Substitutions in a nanobody directed at an Alteromonadales protein

The target is a regulator of ribonuclease activity B domain-containing protein from Alteromonadales.

Target sequence: MQYPNDENGQVLQSMFERGVNLNREYEIDFFHLFNDEESAVKMAYEVDHSYENIKVKIYTNDVSKGFDVYVSVNMAPTHENITHVEVTFADIATKYGGKSDGWGFESEYNKPLKQDK

Starting nanobody, numbered sequentially along the chain: QVQLQESGGGSVQAGGSLKLSCAASGRDLYIISYGWFRQAPGQDREFVATIYRSGSTDYADSVKGRFTISRDNAKNTGYLQMNSLKPEDTAVYYCAAFVRDEDQGGYYELYWGQGTQVTVSS

Predicted complex (target, then binder):
């Protein structure tokens, strides 16, 4: 099975090669980094208000002293689904001064990945 | 299980005042923020006000100078004092809060109240 030759495609190809079943739904987490509490809360309110069937959590990061917004979506991890959702939430994060930081989900052969810059 | 219970809604004449309350119930709560939103018939839910743990606040332009958000951390309760009410303020008002249960890991989840009706007559 071939995937597009971008970052998401490379991650999906690697998961496929390790035997992850990509034809089922997973709870997929999308990560967003913020430097301040107020900006993280603003993103979380907009995401929760504007979208159904999602879960939003805010984590404190004691090392960076920042705030991480996790947005969780139940869907099949197709390249189209992942990329569409990633762009949608990255645009909202950017509006509030935050930054998209990857995505992941838990399976027998794979753990959620945090994508570094 | 965290629950938000709203109270203080009702009917009032234009120029009047109401005070909304949002009581959070649950064990060992830590509340990062309270927020108030409202939704009039046929419209999208709109932001009204937020108060953060630091005590800083944000208001929608349409309510600045008339509404005051506050919180009482000892009671796990947020408040919205609404003064100089206008017919345009008629809506269902929803409380929101980001809450951490101390028995869970270090994350906050968003909870919503059921909504309380505010009706402002001419």
């Amino acid at each position: 099975m071939q995937y597009p030759n971008d970052e998401n495609g490379q991650v999906l190809q690697s998961m496929f090669e390790r035997g992850v079943n990509l034809n089922r739904e997973y709870e997929i987490d999308f990560f967003h980094l913020f430097n301040d509490e107020e900006s993280a809360v603003k993103m979380a309110y907009e995401v929760d208000h504007s979208y159904e069937n999602i879960k939003v959590k805010i984590y404190t990061n004691d090392v960076s002293k920042g705030f991480d917004v996790y947005v969780s979506v139940n869907m099949a991890p197709t390249h189209e689904n992942i990329t569409h959702v990633e762009v949608t939430f990255a645009d909202i994060a950017t509006k509030y001064g935050g930054k998209s930081d990857g995505w992941g989900f838990e399976s027998e052969y794979n753990k959620p990945l945090k994508q570094d810059k | 299980q965290v629950q938000l219970q709203e109270s203080g809604g009702g009917s009032v004449q234009a120029g009047g005042s109401l005070k909304l309350s949002c009581a959070a119930s649950g064990r060992d709560l830590y509340i990062i923020s309270y927020g108030w939103f409202r939704q009039a018939p046929g419209q999208d839910r709109e932001f009204v006000a937020t108060i953060y743990r630091s005590g800083s606040t944000d208001y929608a332009d349409s309510v600045k100078g008339r509404f005051t958000i506050s919180r009482d951390n000892a009671k796990n309760t947020g408040y919205l004092q609404m003064n100089s009410l206008k017919p345009e303020d008629t809506a269902v008002y929803y409380c929101a809060a980001f809450v951490r249960d101390e028995d869970q890991g270090g994350y906050y989840e968003l909870y919503w109240g059921q909504g309380t009706q505010v009706t402002v007559s001419s």

All structures and binding outcomes here are computed, not measured.

1. The first mutant combines p.Arg53Gly, p.Ser56Tyr and p.Phe98Ser. In CDR2, Arg53 forms a salt bridge with target Glu37 and Ser56 hydrogen-bonds to target Glu38; in CDR3, Phe98 covers target Val41, Ala44, Tyr45, Val56 and Ile58. Introducing these substitutions sharply decreases predicted affinity relative to the starting reference. No reliable complex emerges, perhaps because polar and hydrophobic contacts are disturbed together.

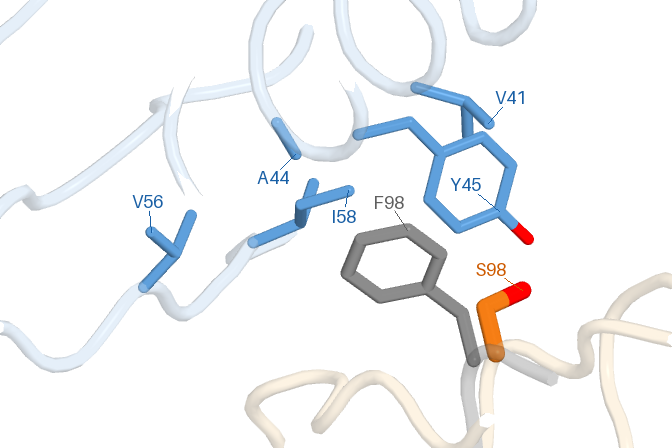
Binder p.Phe98Ser near target Val41, Tyr45 and Ile58, with the old side chain gray, the new one orange and target residues blue. The close-ups each come from a single predicted structure, whose polar contacts are dashed; the text follows the consensus of the predictions, so the two can differ.

2. Next come p.Ile32Val, p.Asp58Gly and p.Ala96Lys. Ile32 (CDR1) rests against target Glu37, Asp58 (CDR2) pairs with target Lys42 but lies near the like-charged Glu38, and Ala96 (CDR3) meets target Tyr45. With these introduced, we see much looser predicted binding. The pose is uncertain; a long, charged lysine may fit poorly against the tyrosine.

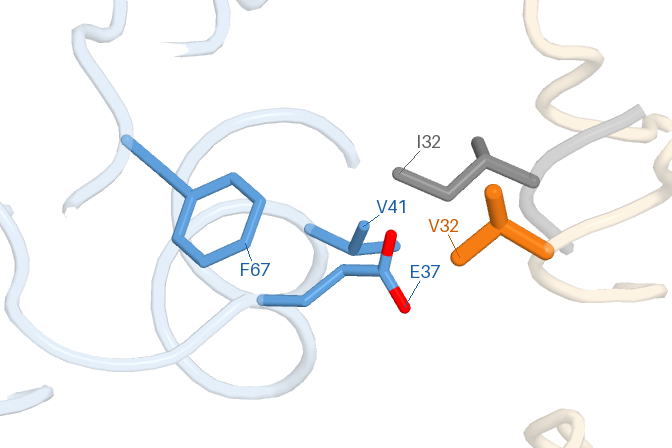
Binder p.Ile32Val near target Glu37, Val41 and Phe67.

3. The substitutions p.Ser56Asp and p.Tyr108Arg alter the hydrogen-bond partner of target Glu38 and a CDR3 residue that meets target Ile58 through backbone bonding and packing. This mutant is predicted to underperform the reference by far. No dependable pose results, although aspartate would plausibly repel the glutamate.

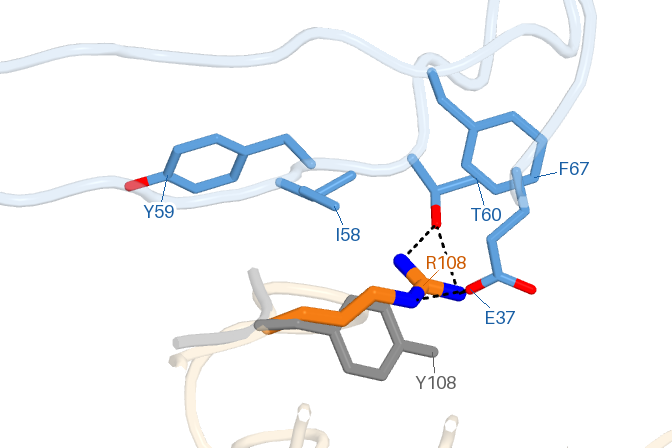
Binder p.Tyr108Arg near target Ile58, Thr60 and Phe67.

4. This mutant carries p.Gly35Trp, p.Gly106Leu and p.Leu110Ala. Gly35 (CDR1) grazes target Tyr45, Gly106 (CDR3) skims target residues 58–60, and Leu110 (CDR3) lies against target Tyr45 and Asp48. Relative to the reference, it is severely impaired in modelled binding. Its placement is unresolved, but tryptophan could crowd Tyr45 while alanine leaves a gap.

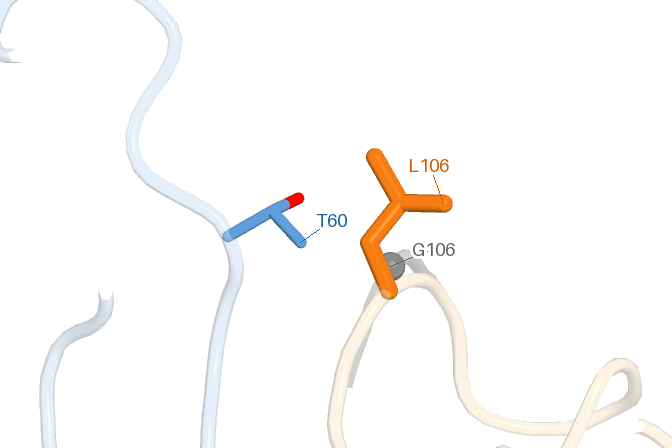
Binder p.Gly106Leu near target Thr60.

5. The pair p.Tyr107Arg and p.Tyr108Phe changes CDR3 tyrosines that touch a target strand, the first at Lys57 and Tyr59, the second at Ile58. Together they appear roughly binding-neutral in the model, and the reference stands. Arg107 preserves the packing despite approaching the positive Lys57, while Phe108 keeps the backbone bond and reaches target Thr60. Neither hydroxyl seems essential.

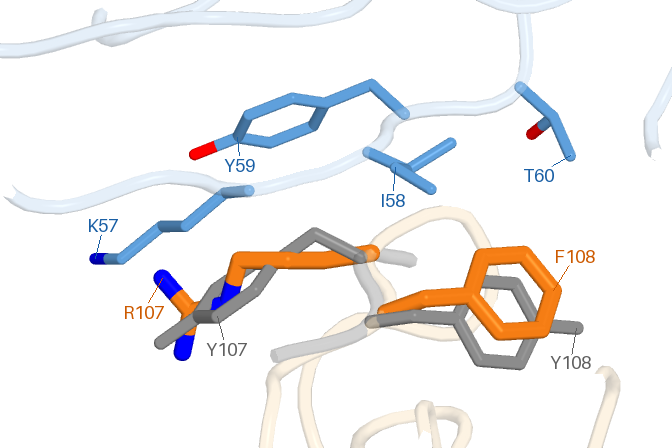
Binder p.Tyr107Arg and p.Tyr108Phe beside target Lys57, Ile58, Tyr59 and Thr60.

6. The single substitution p.Ile32Lys replaces the side chain resting on target Glu37. Introducing it greatly decreases predicted affinity, leaving no credible pose. Although lysine could pair with glutamate, this site apparently depends more on the shape and nonpolar surface of isoleucine.

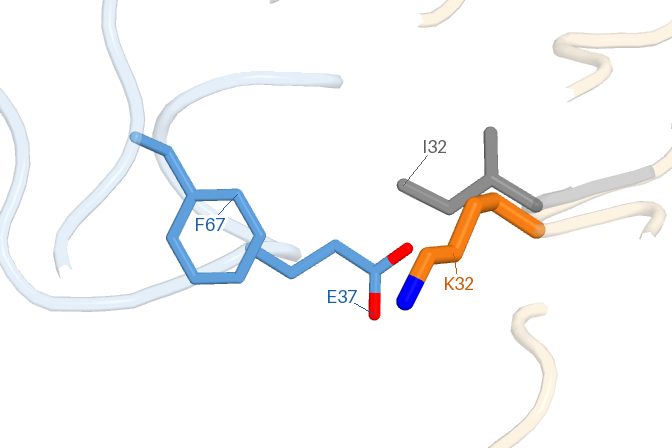
Binder p.Ile32Lys near target Glu37 and Phe67.

7. Here p.Tyr52Thr joins p.Ala97Arg and p.Tyr107Glu. Tyr52 (CDR2) covers target Glu38 and Val41, Ala97 (CDR3) brushes target Tyr45, and Tyr107 lies on target Lys57 and Tyr59. If we introduce all three, we see far looser computed binding. The model cannot place the binder with confidence; losing the ring at position 52 is one possible cause.

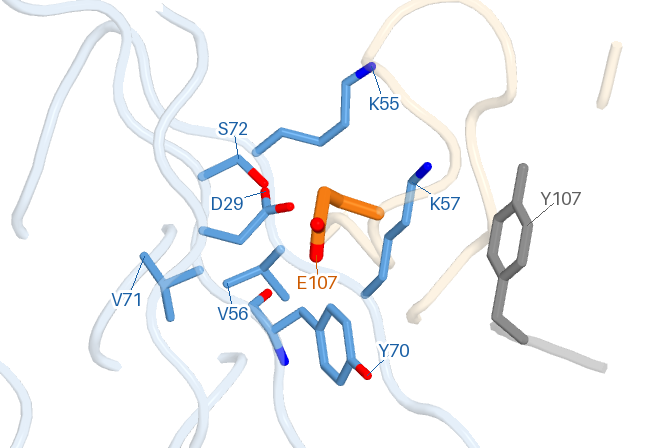
Binder p.Tyr107Glu, laid onto the earlier design's pose, near target Lys55, Val56 and Lys57.

8. The substitution p.Gly106Asn adds a side chain where CDR3 skims target Ile58, Tyr59 and Thr60. The binder bearing it is predicted to outperform the reference and takes its place. Asn106 still makes only glancing contact. Elsewhere, Tyr52 reaches target Lys42, while Ala96 and framework Trp112 lose packing on target Tyr45 and Asp48, respectively. These contacts do not clearly explain the gain.

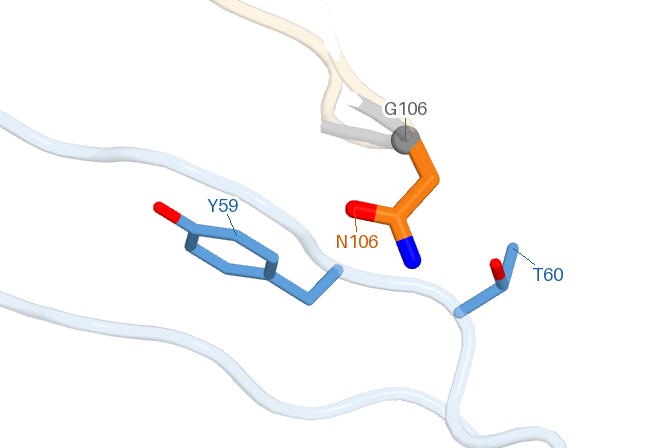
Binder p.Gly106Asn near target Tyr59 and Thr60.

9. Next, p.Tyr52Phe and p.Leu110Ile alter residues lying on a target helix, the first at Glu38, Val41 and Lys42, the second at Tyr45 and Asp48. Carrying both, the binder is improved in predicted binding and becomes the reference. Each new residue keeps the same partners, suggesting a subtly better hydrophobic fit that cannot be assigned to either alone.

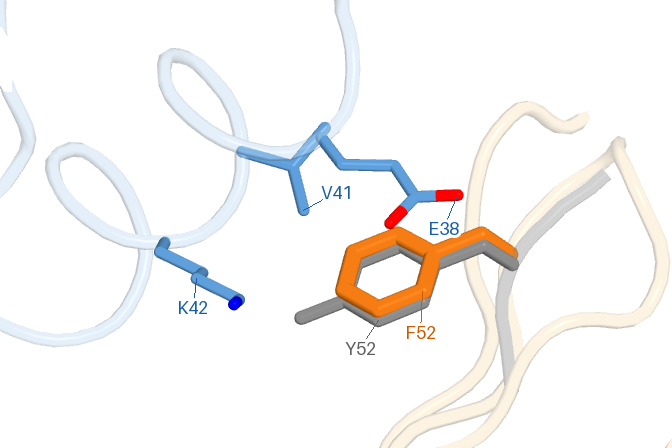
Binder p.Tyr52Phe beside target Glu38, Val41 and Lys42.

10. The substitutions p.Ser56Asn and p.Tyr107Ile revisit the hydrogen bond to target Glu38 and the packing on target Lys57 and Tyr59. As a pair they appear about neutral for predicted binding and are not adopted. Asn56 keeps the bond and adds packing, while Ile107 retains the tyrosine's partners, so a ring seems unnecessary there.

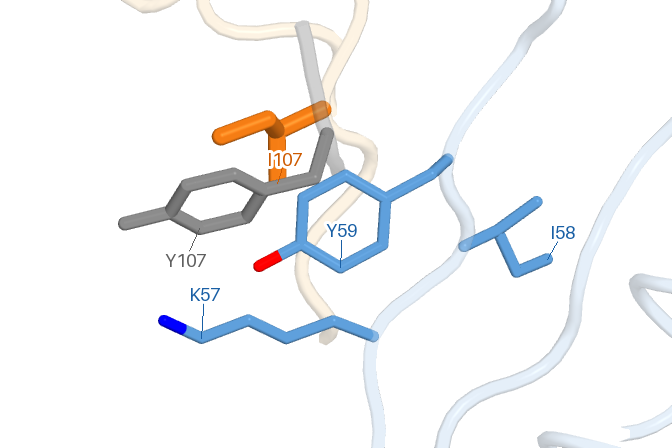
Binder p.Tyr107Ile beside target Lys57, Ile58 and Tyr59.

11. This mutant combines p.Ile32Leu and p.Ile110Trp. Ile32 now touches target Glu37 and Val41, and Ile110 touches target Tyr45 and Asp48. Introducing them markedly decreases computed affinity. Leu32 extends to target Ile58 and Trp110 hydrogen-bonds to Asp48, but binder Ser33 loses its packing on Tyr45 and Ser54 its bond to target Glu38. The new shapes may displace neighboring loops.

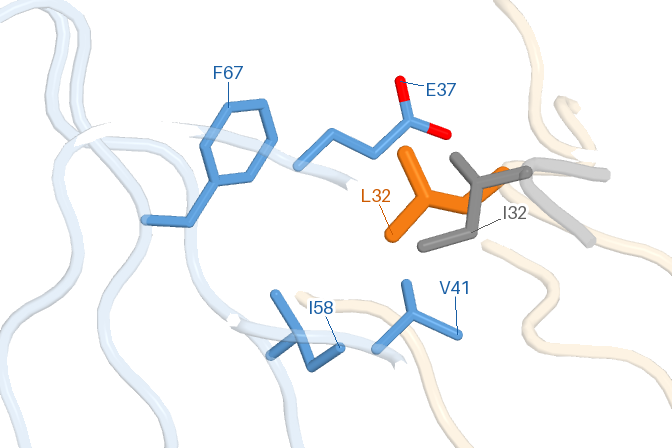
Binder p.Ile32Leu near target Glu37, Val41 and Ile58.

12. Three CDR3 substitutions follow: p.Phe98Trp, p.Tyr108Gln and p.Glu109Val. The old residues respectively pack against target Ala44, Tyr45 and Ile58, bond to the Ile58 backbone, and touch target Lys57. With these changes we see much looser modelled binding. Trp98 spreads to target Val41 and Val56, Gln108 bonds to target Glu37, and Val109 still meets Lys57, but binder Arg53 loses its salt bridge. Excess bulk at 98 or the lost charge beside Lys57 may contribute.

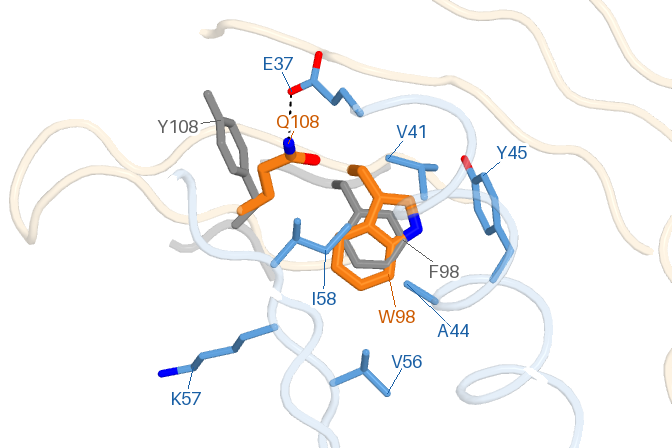
Binder p.Phe98Trp and p.Tyr108Gln near target Glu37, Val41, Tyr45 and Ile58.

13. The substitutions p.Tyr34Phe, p.Gly35Ala and p.Ile110Met surround target Tyr45, which Tyr34 (CDR1) grazes, Gly35 binds through its backbone, and Ile110 packs against. The mutant is predicted to fall far below the reference. Phe34 remains peripheral and Met110 reaches target Ala44, while Ala35 trades the hydrogen bond for packing. Even a methyl group may crowd the tyrosine.

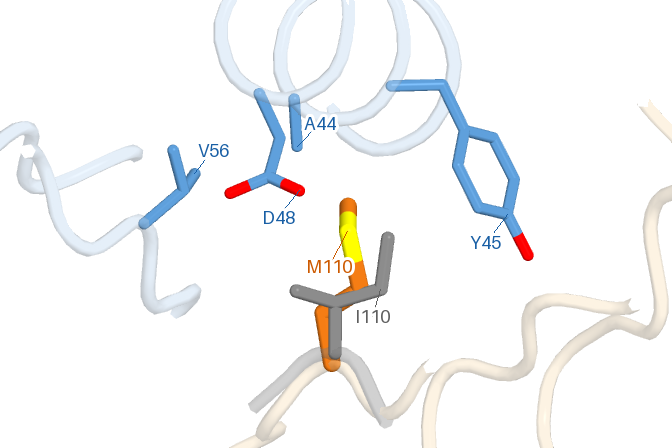
Binder p.Ile110Met near target Ala44, Tyr45 and Asp48.

14. Next are p.Ile32Arg, p.Gly35Thr and p.Ile110Leu, at residues contacting target Glu37 and Val41, Tyr45, and Tyr45 and Asp48, respectively. Carrying them, the binder is greatly impaired in predicted binding and has no trustworthy pose. Since earlier references accommodate Leu110, the charge at 32 or bulk at 35 is the likelier cause.

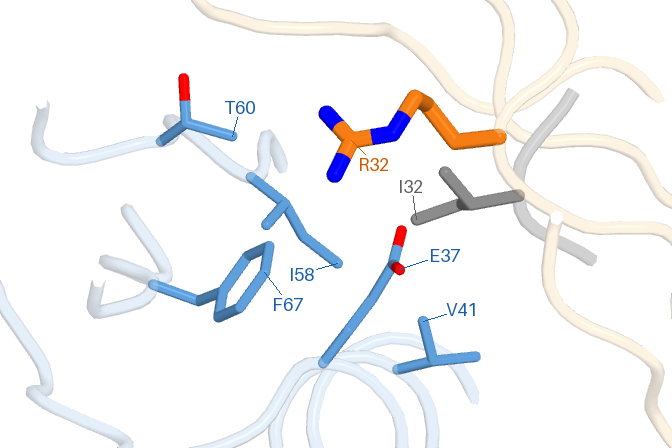
Binder p.Ile32Arg near target Glu37, Val41 and Phe67.

15. This mutant pairs p.Ser33Gly with p.Phe52Ile. Ser33 (CDR1) bonds to and packs against target Tyr45, while Phe52 spans target Glu38, Val41 and Lys42. Together the changes appear to strongly disfavor computed binding. Gly33 scarcely reaches Tyr45, and Ile52 touches target Glu37 and Glu38 but leaves Val41 and Lys42. Both probably weaken the hold on this helix.

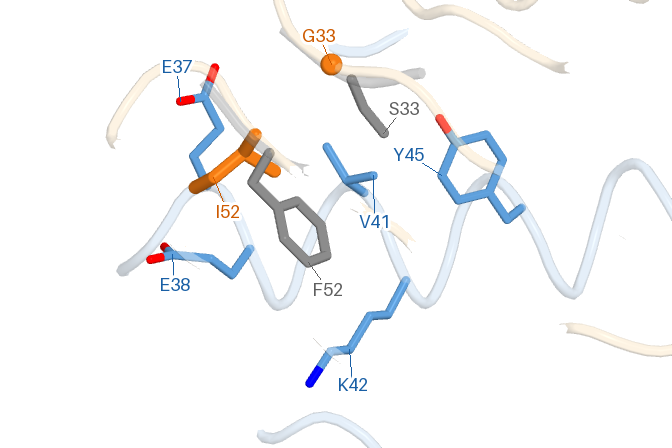
Binder p.Ser33Gly and p.Phe52Ile near target Glu38, Val41, Lys42 and Tyr45.

16. Here p.Ser56Asn and p.Tyr107Ile, at the contacts with target Glu38 and with Lys57 and Tyr59, return alongside p.Phe98Val, which replaces the ring on target Ala44, Tyr45 and Ile58. Introducing them increases predicted affinity, and this mutant becomes the reference. Val98 packs against target Val41 and Tyr45. Binder Ser33 and Asn106 gain backbone hydrogen bonds with target Tyr45 and Thr60, respectively, although Arg53 loses its salt bridge. Comparison with mutant 10 credits valine in this background, perhaps because its compactness permits closer seating.

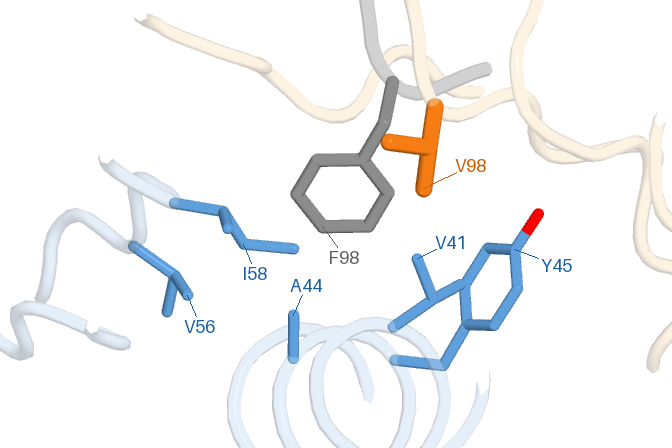
Binder p.Phe98Val near target Val41, Ala44, Tyr45 and Ile58.

17. The substitution p.Ser33Ile changes a residue that holds target Tyr45 through packing and both side-chain and backbone hydrogen bonds. If we introduce it, we see far looser predicted binding, and the reference is retained. No convincing pose remains; isoleucine lacks the hydroxyl and is probably too bulky.

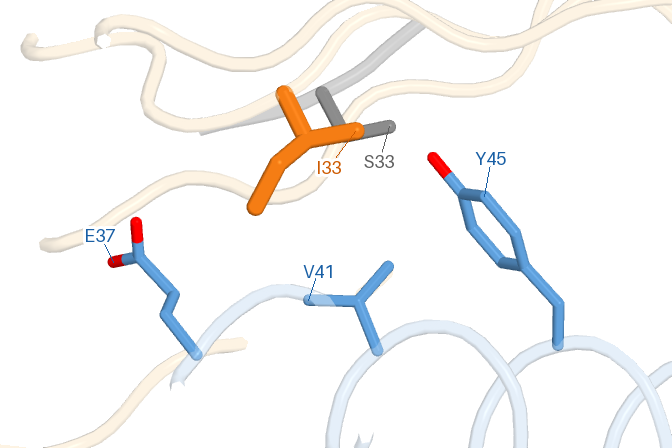
Binder p.Ser33Ile near target Glu37, Val41 and Tyr45.

The best design is mutant 16, which carries p.Tyr52Phe, p.Ser56Asn, p.Phe98Val, p.Gly106Asn, p.Tyr107Ile and p.Leu110Ile. Its interface is confidently modelled, and it is predicted to bind far better than the starting nanobody.

Final sequence: QVQLQESGGGSVQAGGSLKLSCAASGRDLYIISYGWFRQAPGQDREFVATIFRSGNTDYADSVKGRFTISRDNAKNTGYLQMNSLKPEDTAVYYCAAVVRDEDQGNIYEIYWGQGTQVTVSS

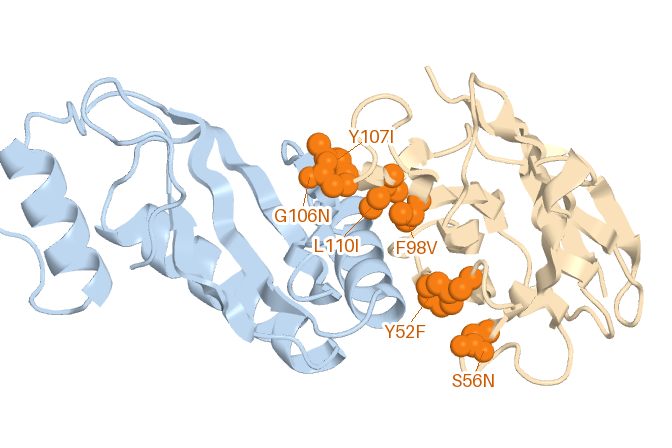
The final complex, with the target pale blue, the binder pale orange and side chains that differ from the start as orange spheres.

The predictions favor a binder that closely surrounds target Tyr45, with a small hydroxyl-bearing Ser33, a bare Gly35, a small Ala96 and the branched hydrophobic residues Val98 and Ile110. Along the same target helix, they favor Ile32 against Glu37, an aromatic residue at binder position 52 over Val41, and neutral hydrogen-bond donors at 54 and 56 facing Glu38. Binder framework residues Phe37, Arg45 and Trp112 hold the end of that helix around His49. On the target's Lys57–Thr60 strand, the favored arrangement is backbone pairing through binder Asn106 and an aromatic residue at 108, with Glu109 opposite Lys57; position 107 appears more permissive.

The clearest things to avoid are lysine at binder position 32 and isoleucine at 33, each predicted to be very damaging alone. Any side chain at 35, an acid at 56, loss of the ring at 52 and tryptophan at 98 or 110 are also suspect, although they occur only in combinations. Overall, the predictions favor close fit over added bulk or additional contacts.